Client: What is the target, and what do we start from?

Consultant: It is a phage major capsid protein, the kind that builds the shell around the viral genome; the sequence may be only one domain of it. The binder is a 94-residue minibinder.

Client: These are the two sequences.
Target: MMSKDGLKFLAIKERIAQITADYEERIADLRADYTLTVEELQGQISTLTNEINELKADKSAVAEKKD
Starting binder: GISAEELLEIAEEKAEKIKEMVKELEEFWEEFFEKMEKREKSPKGKSEEAIEESQKLIEEYEEEQEKAVKAIKKSLKELKELIEEFVELVKEED

Co-folded model of the target and the binder:
Amino acid sequence: MMSKDGLKFLAIKERIAQITADYEERIADLRADYTLTVEELQGQISTLTNEINELKADKSAVAEKKD
Amino acid sequence: GISAEELLEIAEEKAEKIKEMVKELEEFWEEFFEKMEKREKSPKGKSEEAIEESQKLIEEYEEEQEKAVKAIKKSLKELKELIEEFVELVKEED
């Protein structure tokens, strides 16, 4: 038989479990967001770096066409 | 005026600086997750008080990440503009 104090204890225990689970989910979300953000930024700088390298190579080819 | 070759050299230097900024961001987050793992493994790391303190730390790190990401994105935009300026200058030298 469950008393009022026993029911309150179970409700508090469930509340703490929910807070812990919400926190762990928040950490997992942060790891995912961080990973995606870094991957995007790395991709952008890689793309621009490749573009710079192509422009360096094409600079002399473009100059030759102007002849 | 600035020559096309000088513009390209400036763009190369900026690209390297942006790579450094991204690496620093990676190191910043790795330090954060190591710190959070240590807190979770401590005897006090699972109390409501400890979770609340960890959430404040998360907020501080998110604020710093936001600043760093914004700075990187601004630098990427500036780099794109330098590349475009180079292309326009090469066309004008035609």

Consultant: The site lies on helical target surface, running from R15 to K66. It mixes greasy residues (I27, L30, L41, I45, L48, I52, L55), aromatic Y23 and Y34, and charged R26, R31, K56 and K59. Two binder helices cover it. Every structure here is modelled and every outcome computed from such models; nothing is measured, so actual binding remains unknown.

Client: The first step changes F86M in helix 2 and D94R at the binder's C-terminal end. What happens?

Consultant: The pair is predicted to be tolerated, and the incumbent stays. F86 packs against the target's L55 and K59; M86 keeps only L55. D94 forms a salt bridge with the target's K66, which R94 loses. Arginine shares lysine's positive charge, so the loss makes sense, but this end contact seems dispensable.

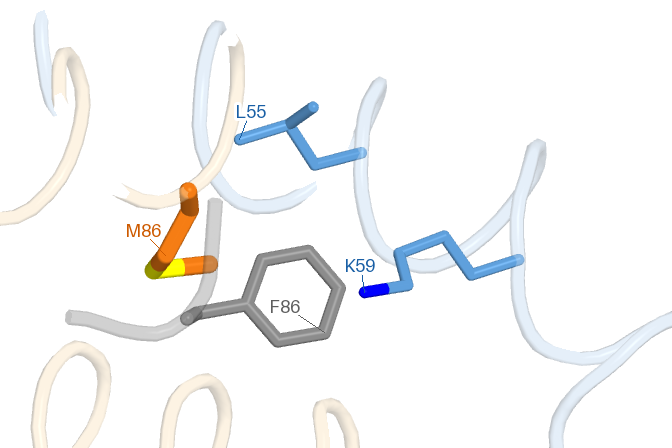
F86M beside target residues L55 and K59, with the old side chain in gray, the new one in orange and the target in blue. Dashes in these pictures mark polar contacts in a single prediction; the discussion ignores those that don't recur across predictions.

Client: Next come L8Q, near the start of helix 1, and E30T, further along it.

Consultant: This step is predicted to be severely damaging, so the incumbent stays. L8 packs on the target's K56, while E30 only grazes Y34. With both changes, the model no longer places the binder reliably, so there are no new contacts to read. Swapping greasy leucine for polar glutamine may contribute, but the pair isn't separated.

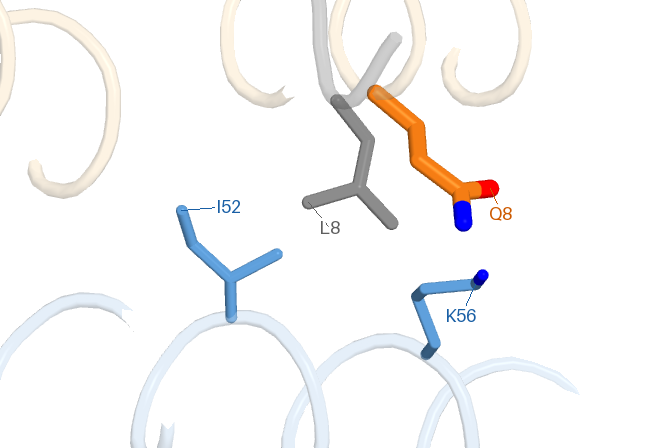
L8Q laid onto the earlier design's pose, near target residues I52 and K56.

Client: And L76T with I83H, both in helix 2?

Consultant: Again the variant underperforms in silico by a wide margin, and the incumbent stays. L76 sits against the target's Q44 and I45, and I83 against L48, E51 and I52. The model finds no dependable placement for the variant. Both changes put more polar side chains on a greasy stretch, a plausible cause, though neither is tested alone.

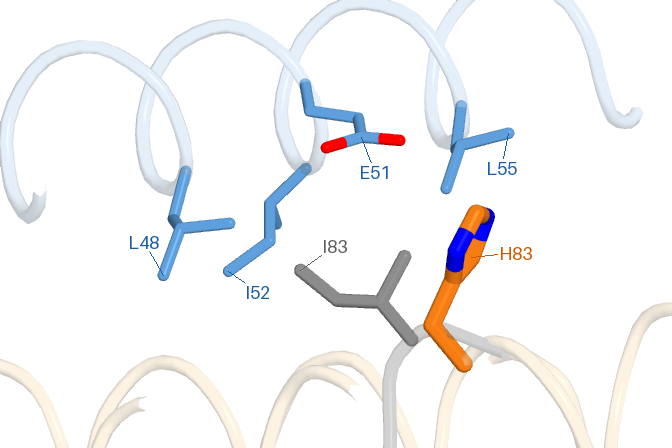
I83H laid onto the earlier design's pose, near target residues L48, E51, I52 and L55.

Client: The following step is I72V in helix 2, plus D94N at the end.

Consultant: It is expected to bind about as well as the incumbent, which stays. V72 still packs on the target's L41, as I72 does; both side chains are greasy. N94 is uncharged, gives up the salt bridge with K66 and only brushes V62 and K66.

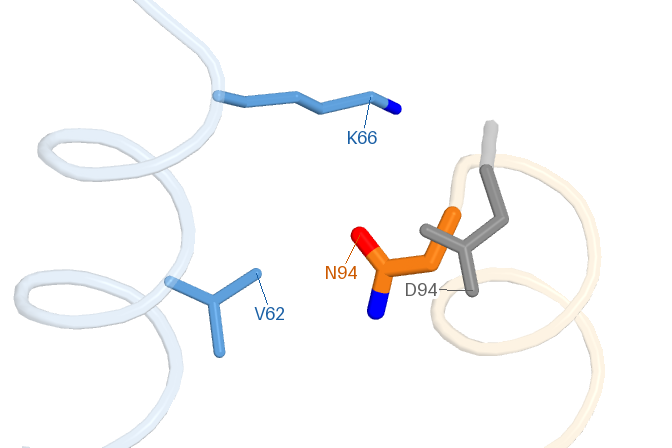
D94N near target residues V62 and K66.

Client: Now W29H, midway along helix 1, and K80R in helix 2.

Consultant: This one outperforms the incumbent in silico, so both changes are carried forward. W29 packs on the target's L30 and Y34; H29 keeps only Y34. K80 merely skims L48, whereas R80 packs there and hydrogen-bonds to Q44. That new polar contact may help, but the pair can't tell us which change earns the gain.

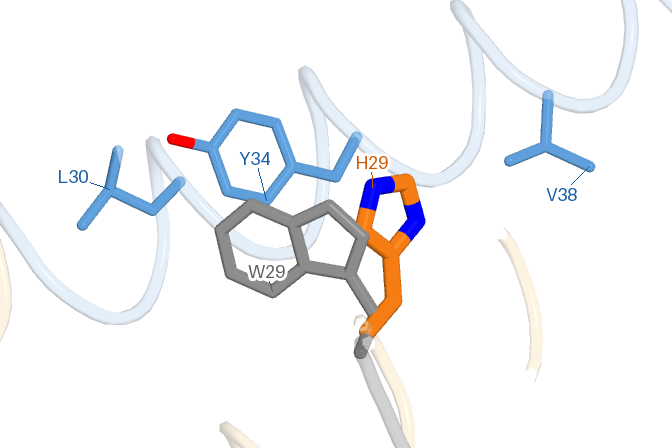
W29H near target residues L30, Y34 and V38.

Client: On that new incumbent, E12W in helix 1 and L79A in helix 2?

Consultant: They are predicted to be tolerated together, without a gain, and the incumbent stays. E12 packs on the target's K56 and forms a salt bridge with it. W12 leaves K56 for T49 and I52. A79 holds L48 but drops I52, as a smaller side chain might. New packing by L8 on L55 may offset some losses.

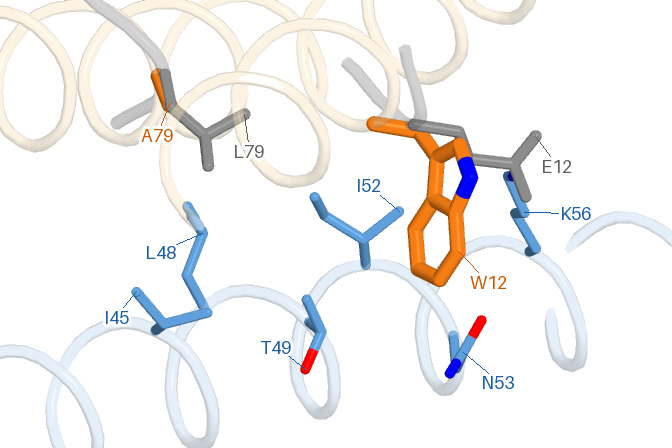
E12W and L79A near target residues I45, L48, T49, I52, N53 and K56.

Client: Then S54D and I83S, both in helix 2.

Consultant: The pair is predicted to be badly damaging; the incumbent stays. S54 packs on the target's Y23, and I83 on L48 and I52. No trustworthy placement emerges for the variant. Serine is small and polar where isoleucine was greasy, which may matter, but S54D could equally be responsible.

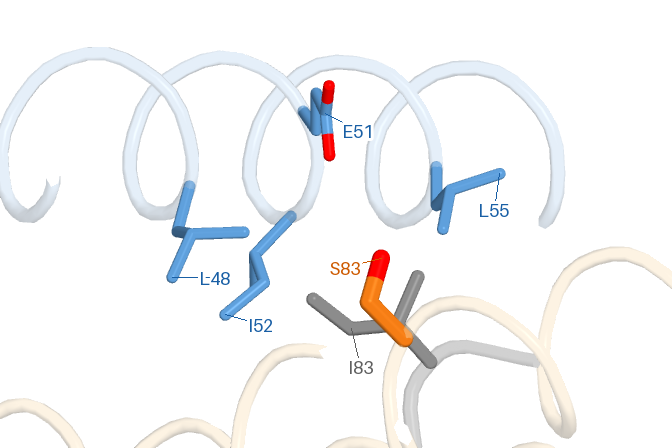
I83S laid onto the earlier design's pose, near target residues L48, E51, I52 and L55.

Client: What about E5D, near the start of helix 1, with F33W further along?

Consultant: The variant looks level with the incumbent, which stays. E5 packs on the target's K59, and D5 forms a salt bridge there, as opposite charges allow. F33 touches L30, R31 and Y34; W33 shifts to I27 and R31. One large aromatic replaces another, and the contacts rearrange without a predicted benefit.

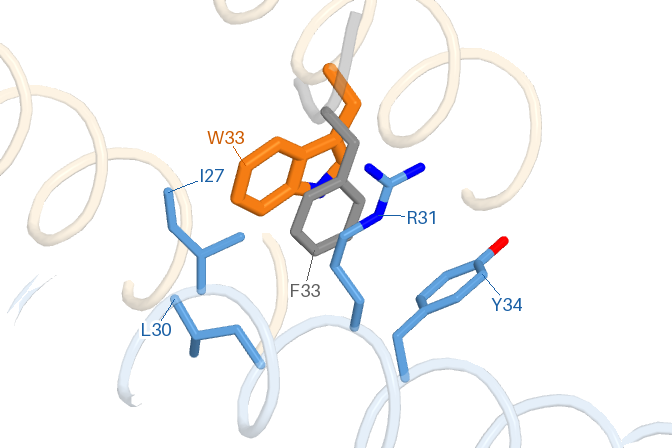
F33W near target residues I27, L30, R31 and Y34.

Client: The next step pairs I58L with its neighbor E59D, in helix 2.

Consultant: It is expected to be a stronger binder, and both changes join the incumbent. L58 packs on the same target residues as I58: Y23, R26, I27 and L30. E59 only skims R26, while D59 forms a salt bridge with it. That added charge pairing is the clearest local difference, though the two changes arrive together.

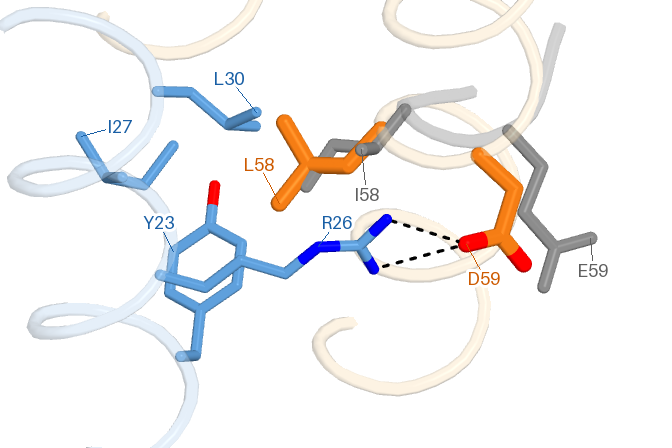
I58L and E59D near target residues Y23, R26, I27 and L30.

Client: Does L58I, which restores the earlier residue, matter when it comes with A11M in helix 1?

Consultant: The combination is predicted to be neutral, and the incumbent stays. I58 keeps Y23, R26 and I27 on the target but loses L30. A11 hardly meets I52, while the longer M11 packs on it. Leucine at 58 therefore doesn't look essential, although A11M could be masking a small cost.

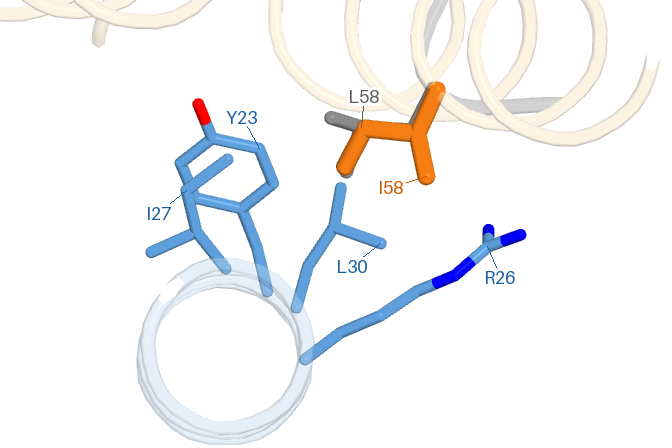
L58I near target residues Y23, R26, I27 and L30.

Client: L25F in helix 1 and L79M in helix 2 are next.

Consultant: Neither advantage nor harm is predicted, so the incumbent stays. L25 only grazes the target's Y34 and V38; the bigger F25 packs on both. M79 stays on L48, just as L79 does. Meanwhile V22 loses I45 and H29 loses R31, so the added aromatic contact brings no overall gain.

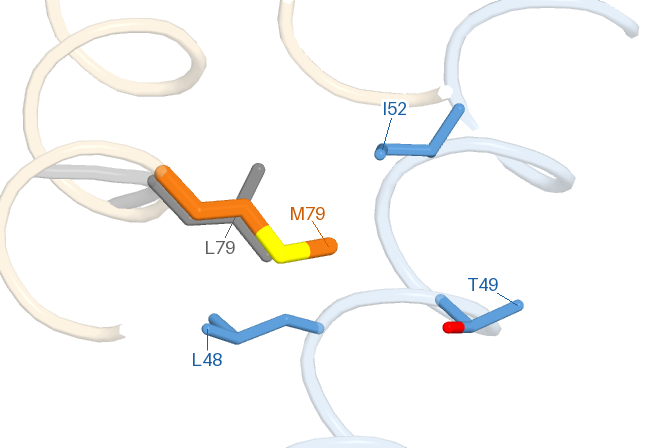
L79M near target residues L48, T49 and I52.

Client: A11M returns, this time with Q55K in helix 2.

Consultant: This step is also predicted to be tolerated, and the incumbent stays. M11 again packs on the target's I52. Q55 packs on Y23 and hydrogen-bonds to R26 through both its side chain and its backbone. K55 keeps Y23 but loses both hydrogen bonds; lysine and arginine are both positive, so they have little reason to pair.

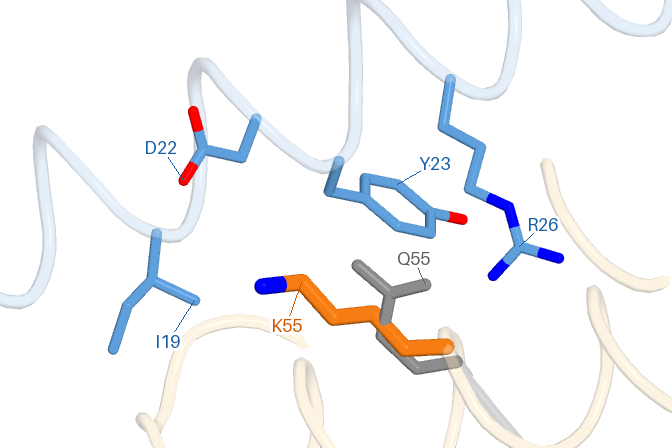
Q55K near target residues I19, D22, Y23 and R26.

Client: And S54L together with L58I, both in helix 2?

Consultant: The result is predicted to be severely damaging, and the incumbent stays. Yet L54 still packs on the target's Y23, and I58 holds Y23, R26 and I27, losing only L30. The contacts don't explain so large a drop. Since L58I was tolerated beside A11M, suspicion falls on S54L, perhaps because leucine is bulkier than serine.

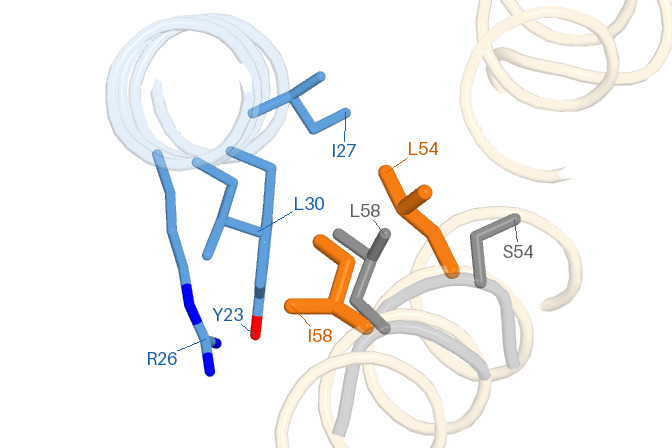
S54L and L58I near target residues Y23, R26, I27 and L30.

Client: Next, E26L in helix 1 and V69S in helix 2.

Consultant: The incumbent is matched but not beaten, and it stays. E26 packs on the target's V38 and hydrogen-bonds to Q42; L26 keeps V38 but, being nonpolar, gives up the hydrogen bond. V69 packs on T37, while S69 only grazes T37 and L41. Neither contact seems decisive in the predictions.

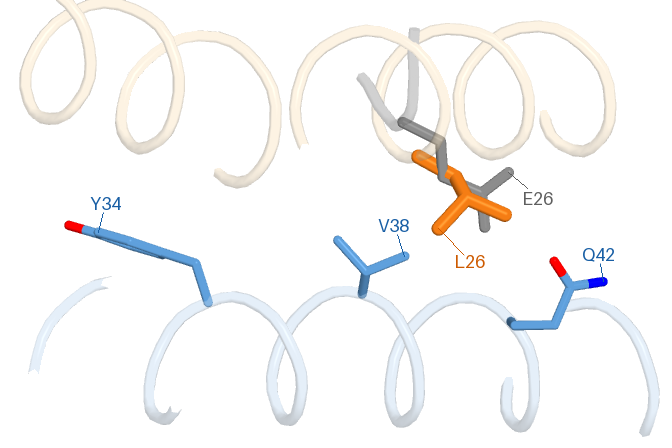
E26L near target residues Y34, V38 and Q42.

Client: How do V22I in helix 1 and V87K in helix 2 fare?

Consultant: They are predicted to be tolerated, but they don't displace the incumbent. V22 packs on the target's I45; the larger I22 reaches L41 and Q42 as well. K87 keeps V87's contact with L55 and adds a salt bridge with E51. More contacts, then, don't guarantee a better prediction.

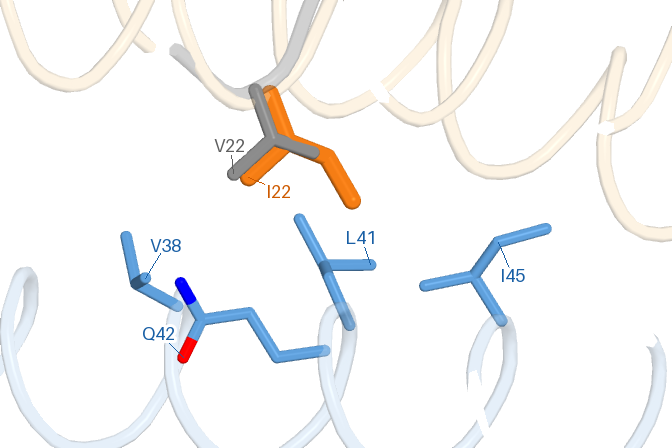
V22I near target residues V38, L41, Q42 and I45.

Client: Then E12Q in helix 1, and K46I in the loop between the helices.

Consultant: The variant performs on a par with the incumbent in silico, and the incumbent stays. E12 packs on the target's I52 and K56 and pairs with K56's charge. Uncharged Q12 loses that salt bridge and only grazes I52, N53 and K56. Residue 46 just brushes I16 either way.

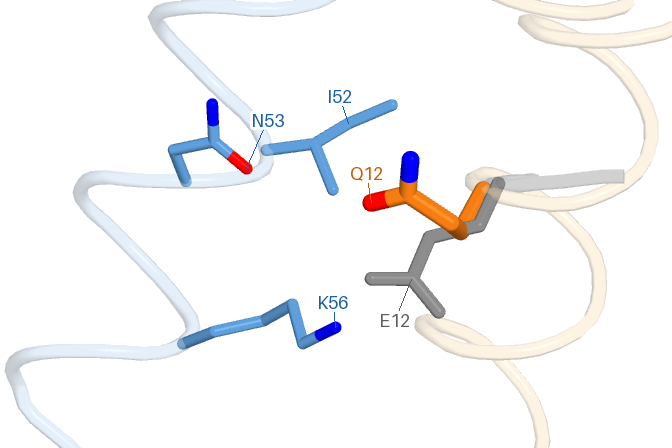
E12Q near target residues I52, N53 and K56.

Client: And L58F with I72R, both in helix 2?

Consultant: It is expected to be a plainly weaker binder, so the incumbent stays. F58 keeps the target's Y23, I27 and L30 but loses R26. I72 packs on L41, which R72 only grazes. A charged side chain suits a greasy neighbor poorly, but either change could be to blame.

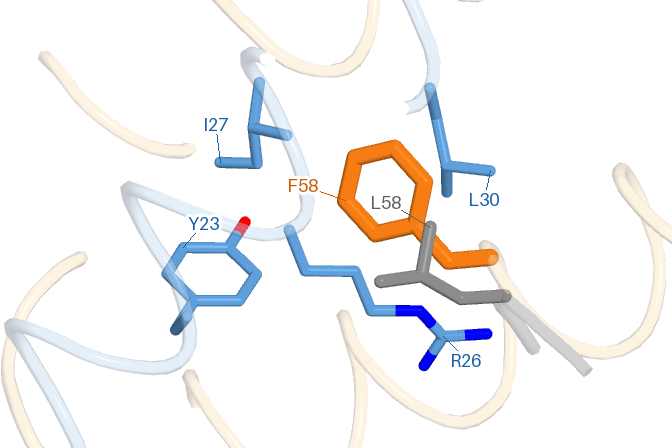
L58F near target residues Y23, R26, I27 and L30.

Client: Which design finishes as the overall best?

Consultant: The incumbent carrying W29H, K80R, I58L and E59D, which is predicted to outperform the start.
Final binder: GISAEELLEIAEEKAEKIKEMVKELEEFHEEFFEKMEKREKSPKGKSEEAIEESQKLLDEYEEEQEKAVKAIKKSLKELRELIEEFVELVKEED

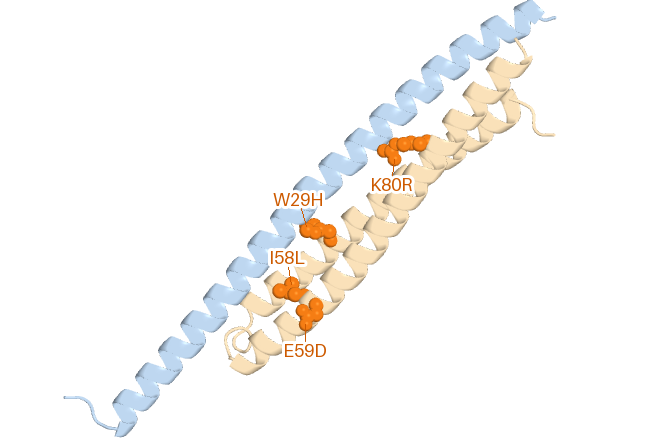
The whole final complex, with the target in pale blue, the binder in pale orange and the side chains that differ from the start as orange spheres.

Client: So what does this target want from a binder?

Consultant: The predictions favor a greasy core along both helices. L8, L76 and I83 face K56, Q44 and I45, and L48 and I52 respectively; polar replacements there appear only in heavily damaging pairs, so keeping them greasy is prudent, though no single change is proven guilty. Position 58 accepts leucine or isoleucine against Y23, R26 and I27, while phenylalanine is doubtful. Position 72 suits isoleucine or valine beside L41, and arginine is best avoided.

At 54, the small serine against Y23 is the safe choice: aspartate and leucine both appear in failing pairs, with the stronger suspicion on leucine. Around the core, the predictions favor polar partners matched to the target: an acid at 59 for R26 and arginine at 80 for Q44, though each arrived with another change. Positions 12, 26, 79, 86 and 94 look forgiving, so losing one contact there need not hurt. Above all, gaining contacts is not itself a predicted improvement.